# Shaping a minibinder against an ester cyclase

This site on an ester cyclase from a Chloroflexota bacterium poses a mixed chemical problem: methionines, leucines and valines lie among acidic and basic side chains. A binder must cover greasy surface while accommodating the charges around it.

Target sequence: MTGGTLDPVRRHIDGANRHDADAFAAPFAVNATNHGRPVGREGLRRVGQNLWAAFPDIHFEIETTVVQGDIAMCEMTMTGTHLGSPEMRVLGGFLVGVRPTGRAVKQHQMHLFRIVAGEITEHRAVRDDLGLMEQLGLMEANAPPEEDISRGGSDASTRQMQPGRT

Starting binder: MSFSEEENEIRLTFIEFELKKTLRFFRSSNLGPEIRRPMLEFFKKVFKKLIFKIKDFEDLKKAAEALEKLFKELES

The predicted pose of the binder on its target:
């Protein structure tokens, strides 16, 4: 990963991998948006803290980087072990209130950053959230059970996904 | 396959949510081909993987048709 446009992205990912909330958030503009919401640098600091709370060994590996104008796109692999519980919605929000499973995960992600005047002003991502839930054992209930299944509530084994991602 | 209807509905809702999220991402980003193409390839990998996990045949068929429609739209 090279180039001046990518400098704030590199600093952000380095902060993510060092589990340093200030380094994670500092490359963002004060009023940066995250998935279209104006969470700002302060909100990003909290996002980082909650990622490490859920996955204390979290690591992001950048696989592919493409730069076009003020946009950087990064394909990444997130790895970690589910050893804690976040207090806020991170990674789609389904981990809040879920007992740590102790399972290791590897999730493919596509990140998009807009960079203006050396700061990240916008961040969006598309993640393999179903794959994450399956690796954590939260979606294996989709395998047919051996017994009769009666109709019940909508909550089988995981929280239902809601709009509004981090 | 002995899925409960609730579990099967959760899977379909999750896939629909991922489709909507990805489509919104493409539409709102106004991306050039240098970024659009790798995003399309990533999207194809993720959604093919998700559809492959569906066990109910009729639901798999519906999801596959929706995915093919989305691929065609994103590649045009």
């Amino acid at each position: 990963m090279t180039g001046g446009t990518l400098d704030p992205v590199r600093r952000h990912i380095d902060g993510a991998n060092r589990h340093d909330a200030d380094a994670f958030a500092a490359p963002f503009a004060v009023n940066a948006t995250n998935h279209g919401r104006p969470v700002g640098r302060e909100g990003l600091r909290r996002v980082g803290q909650n990622l490490w709370a859920a996955f204390p060994d979290i690591h992001f590996e950048i696989e592919t980087t493409v730069v076009q104008g003020d946009i950087a796109m990064c394909e990444m692999t997130m790895t970690g072990t589910h050893l804690g519980s976040p207090e806020m919605r991170v990674l789609g929000g389904f981990l809040v209130g879920v007992r740590p499973t102790g399972r290791a995960v590897k999730q493919h992600q596509m990140h998009l950053f807009r960079i203006v005047a050396g700061e990240i002003t916008e961040h969006r991502a598309v993640r393999d959230d179903l794959g994450l839930m399956e690796q954590l054992g939260l979606m294996e209930a989709n395998a047919p059970p051996e017994e009769d299944i009666s109709r019940g509530g909508s909550d089988a084994s995981t929280r239902q996904m809601q709009p509004g991602r981090t | 396959m002995s899925f409960s209807e609730e579990e099967n509905e959760i899977r379909l809702t999750f896939i629909e949510f991922e489709l909507k999220k990805t489509l919104r991402f493409f539409r709102s980003s106004n991306l050039g081909p240098e970024i659009r193409r790798p995003m399309l390839e990533f999207f194809k990998k993720v959604f093919k993987k998700l559809i492959f996990k569906i066990k109910d045949f009729e639901d798999l068929k519906k999801a596959a048709e929706a995915l093919e429609k989305l691929f065609k739209e994103l590649e045009s």

The binder has 76 residues and faces the target with its first two helices and their connecting loop. Each step mutates the parent, meaning the best design so far. All structures here, like all gains, losses and ties, are computed rather than measured.

## Step 1: Positions 3, 5, 25 and 35

Changing F to I at position 3, E to Q at 5, F to S at 25 and I to V at 35 makes for a worse predicted binder. No reliable pose emerges, so the parent stays. Its F25 rests against target L112, R124 and V126, and its I35 against target V66, Q68, I71 and M73. Shrinking both may remove useful packing.

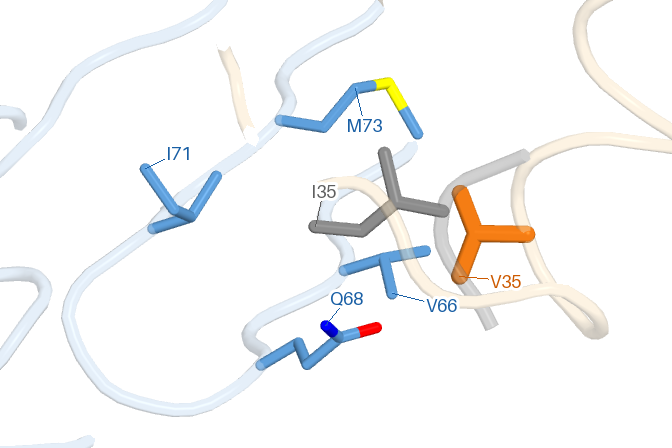
I to V at position 35, overlaid on the parent's pose, with the old side chain gray, the new orange, and target V66, Q68, I71 and M73 blue. Here and below, any dashes link polar atoms that lie close in one sampled model; the text follows the consensus of the predictions, so the two can differ.

## Step 2: Positions 24 and 46

Computationally, the binder carrying R to K at position 24 and V to H at 46 compares favorably with the parent, and replaces it. Position 24 has no lasting contact either way. On helix 2, H46 meets target D128 as valine did, and its polar ring may suit that acid better. The pose also shifts, leaving the cause uncertain.

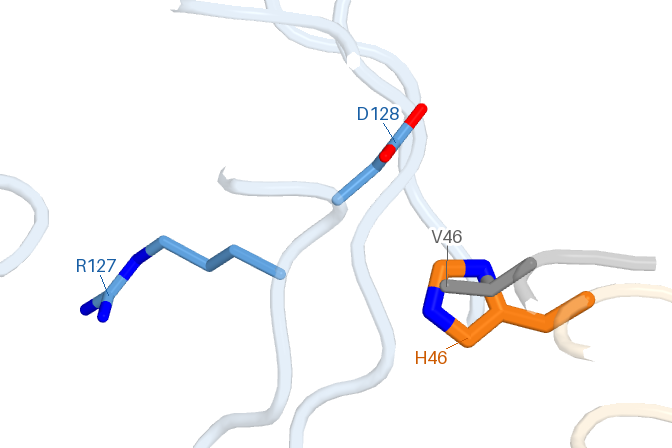
V to H at position 46, with target R127 and D128.

## Step 3: Positions 32 and 42

As far as predicted binding goes, G to E at position 32 with F to L at 42 is highly beneficial. Loop residue G32 only grazes target Q68, whereas E32 packs against it and forms a backbone hydrogen bond. L42 keeps target E75 but trades target Q109 and M110 for T64. The binder resettles, bringing its F25 onto target M73 and H111, possibly a snugger fit. Both mutations carry forward.

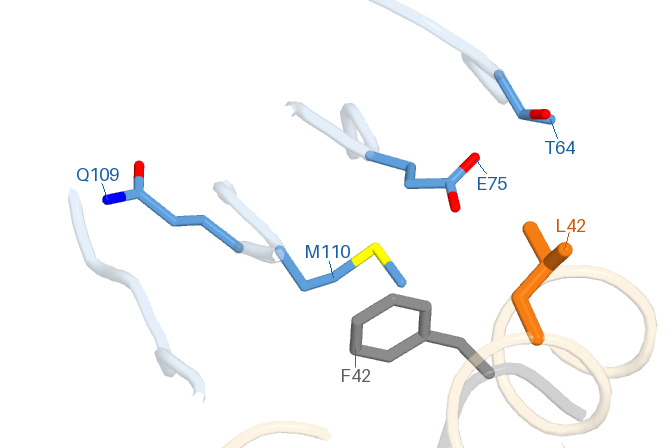
F to L at position 42, with target T64, E75, Q109 and M110.

## Step 4: Positions 3 and 35

F to K at position 3 with I to N at 35 is expected to impair binding severely. K3 loses the ring's contact with target E140, and N35 leaves target V66, merely brushing Q68. The pose shifts and the salt bridge from binder K21 to target D129 breaks, so the cost may reflect wider rearrangement. The parent stands.

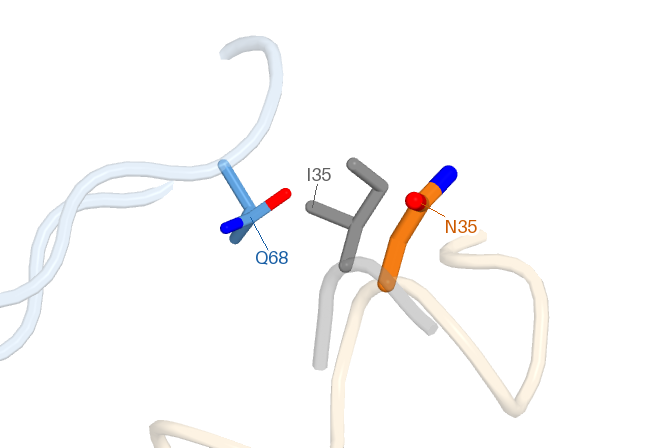
I to N at position 35 near target Q68, with the parent overlaid on the new pose.

## Step 5: Positions 3 and 28

F to K at position 3 with S to E at 28 is computed to be a roughly neutral change. Contact with target E140 disappears again, hinting that binder F3 is dispensable. E28 replaces serine's hydrogen bonds to target R124 with a salt bridge, perhaps an even trade. Neither mutation is kept.

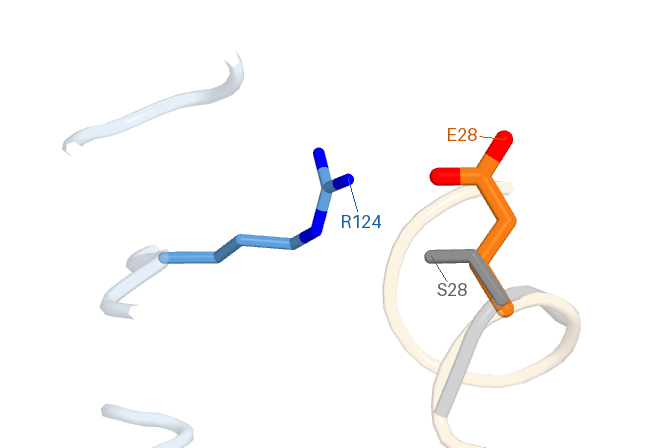
S to E at position 28, with target R124.

## Step 6: Positions 18, 39, 42 and 43

Changing E to L at position 18, M to W at 39, L to D at 42 and F to L at 43 makes for a much worse predicted binder, with no dependable pose. In the parent, which stays, M39 nestles among target T64, V66, M73, C74, E75 and M110. Tryptophan may be too bulky there, and binder D42 could repel target E75, but neither effect is isolated.

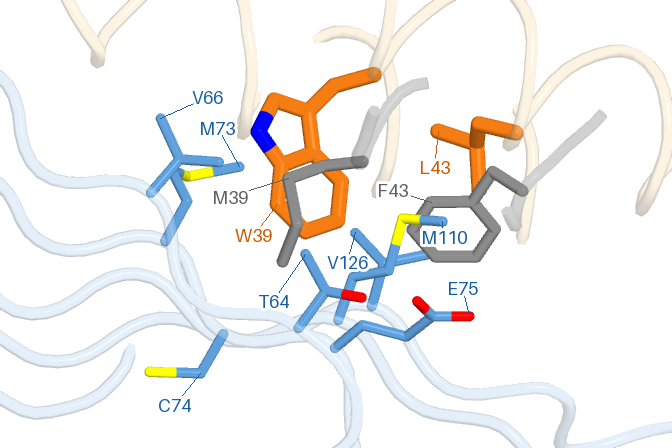
M to W at position 39 and F to L at 43, with target residues including M73, M110 and V126.

## Step 7: Positions 39 and 75

Computationally, the binder carrying M to G at position 39 and E to L at 75 binds far less favorably than the parent, and is dropped. Binder position 75, on helix 3, makes no steady contact either way. G39 only skims target V66 and M73, and binder F25 loses target M73 and M110. Glycine plausibly leaves a cavity and loosens helix 2.

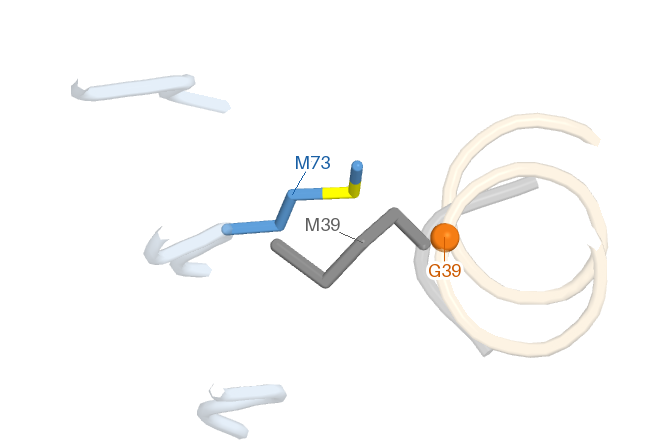
M to G at position 39 near target M73, with the parent overlaid on the new pose.

## Step 8: Positions 35 and 39

For modelled binding, I to M at position 35 with M to G at 39 is strongly detrimental. M35 exchanges packing on target V66 for a backbone hydrogen bond to Q68, while G39 hardly reaches target M73. The parent stays. Two large losses sharing this glycine suggest that binder M39 is an anchor.

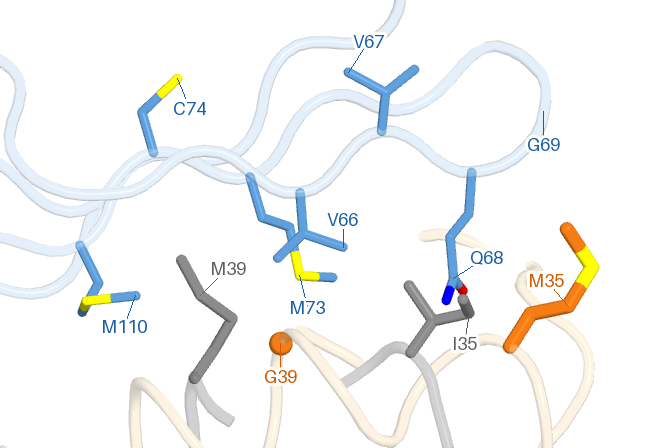
M to G at position 39 and I to M at 35, with target residues including V66, Q68, M73 and M110.

## Step 9: Positions 25, 26, 39 and 53

F to T at position 25, F to R at 26, M to R at 39 and K to R at 53 are together predicted to impair binding greatly. The variant has no convincing pose and is discarded. The parent's F25, F26 and M39 all touch target M73. Polar and charged replacements likely dismantle this nonpolar cluster, since burying charge is costly.

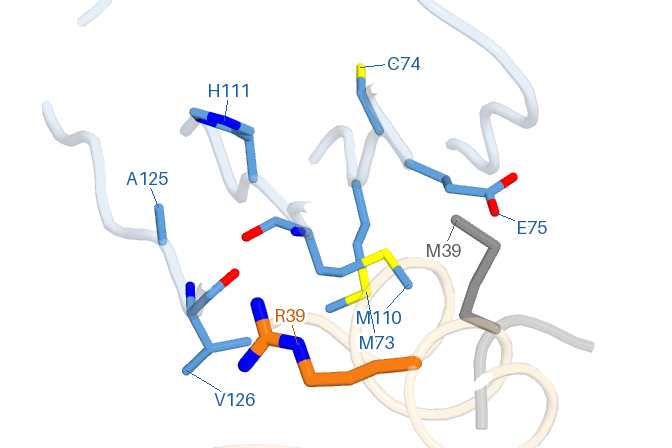
M to R at position 39, overlaid on the parent's pose, with target residues including M73, E75 and M110.

## Step 10: Positions 18 and 35

E to I at position 18 with I to N at 35 yields a better predicted binder and a new parent. I18, on helix 1, packs against target D128 and D129, removing a negative charge beside the latter. N35 retains target V66 and hydrogen-bonds to Q68. The same asparagine accompanies a large loss in step 4, so relieved repulsion may drive this gain, or its value may depend on the pose.

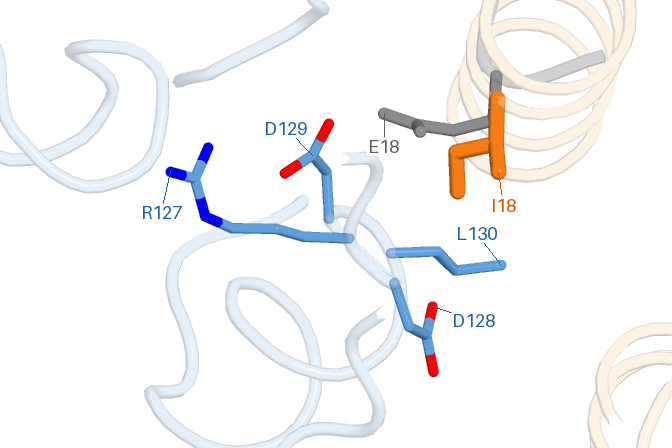
E to I at position 18, with target R127, D128, D129 and L130.

## Step 11: Positions 11 and 28

Against the target, R to W at position 11 with S to H at 28 makes for a worse modelled binder. W11 still touches target L130 and M139 but cannot form arginine's salt bridge to target E134. H28 hydrogen-bonds to target E122 and R124, which apparently fails to offset the lost charge pair and shifted pose. The parent remains.

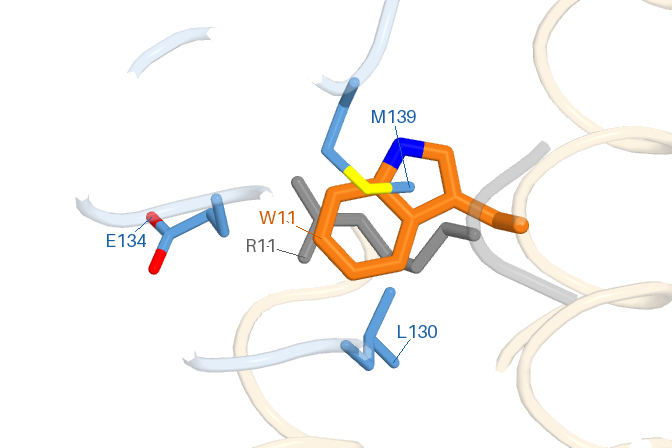
R to W at position 11, with target L130, E134 and M139.

## Step 12: Positions 6 and 35

Computationally, the binder carrying E to M at position 6 and N to D at 35 compares very unfavorably with the parent. It lacks a trustworthy pose and is set aside. Binder E6 has no stable contact, so suspicion falls on D35, which would put a charge against target V66 and lose the amide that can donate a hydrogen bond to target Q68.

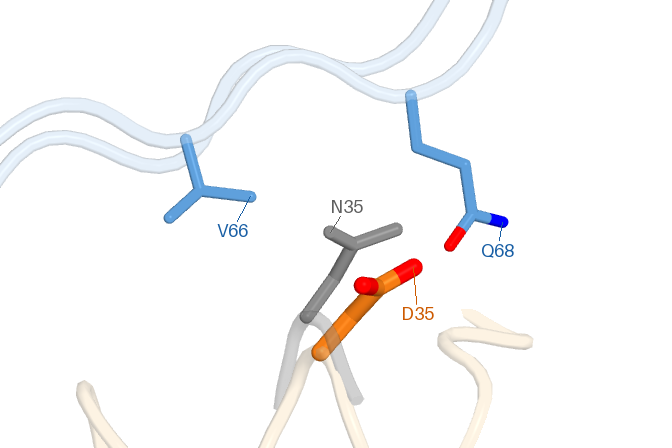
N to D at position 35, overlaid on the parent's pose, with target V66 and Q68.

## Step 13: Positions 10, 17, 28 and 75

As far as predicted binding goes, combining I to R at position 10, F to M at 17, S to D at 28 and E to L at 75 is beneficial. All four carry forward. R10 keeps isoleucine's contact with target M139 and adds a hydrogen bond to its backbone. M17 and D28 retain only glancing contact with target F94 and R124, respectively, and L75 has no steady partner. The new bond may help, but these contacts do not fully explain the gain.

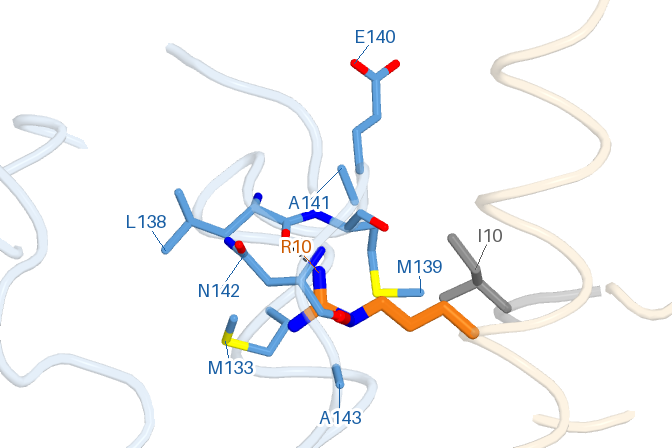
I to R at position 10, with target residues including L138, M139 and E140.

## Step 14: Positions 13 and 17

T to N at position 13 with M to I at 17 is expected to make little difference to binding. Position 13 engages the target in neither form, and I17 gives up only a faint touch on target F94. Both seem peripheral, although binder R10 loses its hydrogen bond to target M139. The parent is retained.

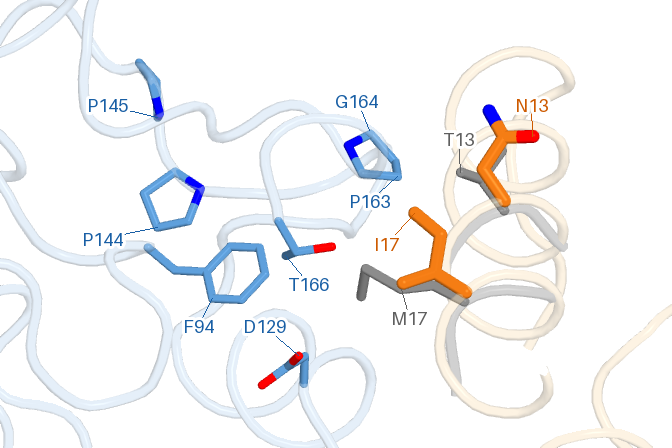
M to I at position 17 and T to N at 13, with target residues including F94, D129 and P144.

## Step 15: Positions 26 and 46

F to Y at position 26 with H to Y at 46 gives a far worse predicted binder, and is not kept. Y26 loses target M73, perhaps because its hydroxyl suits that greasy patch poorly. H46 packs against target H108 and D128 and hydrogen-bonds to the latter; the larger Y46 keeps H108 but bonds to the backbone of target R127 and D128. Either mutation could be responsible.

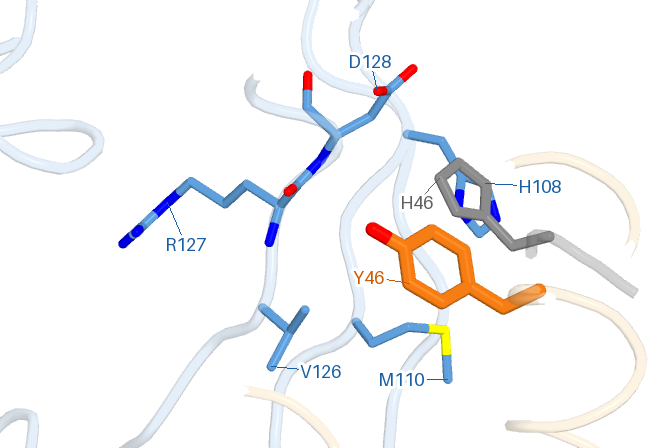
H to Y at position 46 near target H108, R127 and D128, with the parent overlaid on the new pose.

## What this target wants

The best design comes from step 13, includes the mutations of steps 2, 3 and 10, and is predicted to bind far better than the start, with a confidently modelled interface.

Final binder: MSFSEEENERRLTFIEMILKKTLKFFRDSNLEPENRRPMLELFKKHFKKLIFKIKDFEDLKKAAEALEKLFKELLS

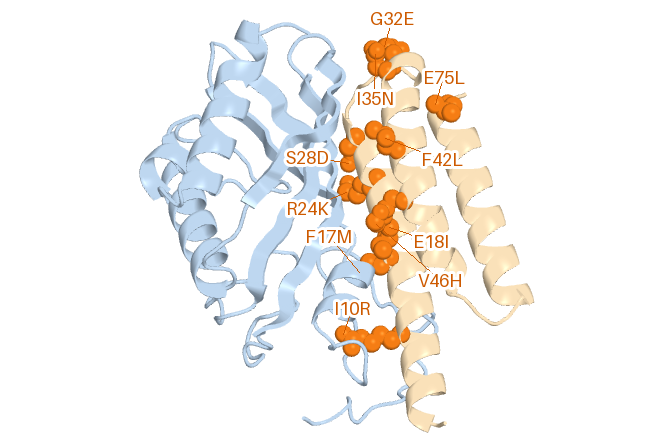
The final complex, with the target pale blue, the binder pale orange, and side chains that differ from the start as orange spheres.

The predictions favor a nonpolar center, with binder F25, F26 and M39 covering the strands around target M73 and M110. Binder F14, I15 and L50 cover a second patch at target L130. Around these, they favor complementary charge: binder R11 and K53 pair with target E134, and binder K21 with target D129.

Other preferences are less certain because the mutations arrive in groups. In the binder, they include histidine at 46 beside target D128, leucine at 42, an uncharged residue at 18, arginine at 10, and E32 and N35 hydrogen-bonding to target Q68, with N35 helpful or tolerated only in some settings.

The predictions disfavor designs with small polar residues at binder position 25; glycine, tryptophan or arginine at 39; aspartate at 35 or 42; tryptophan at 11; or paired tyrosines at 26 and 46. They favor keeping the greasy center filled and matching the polar groups along its rim.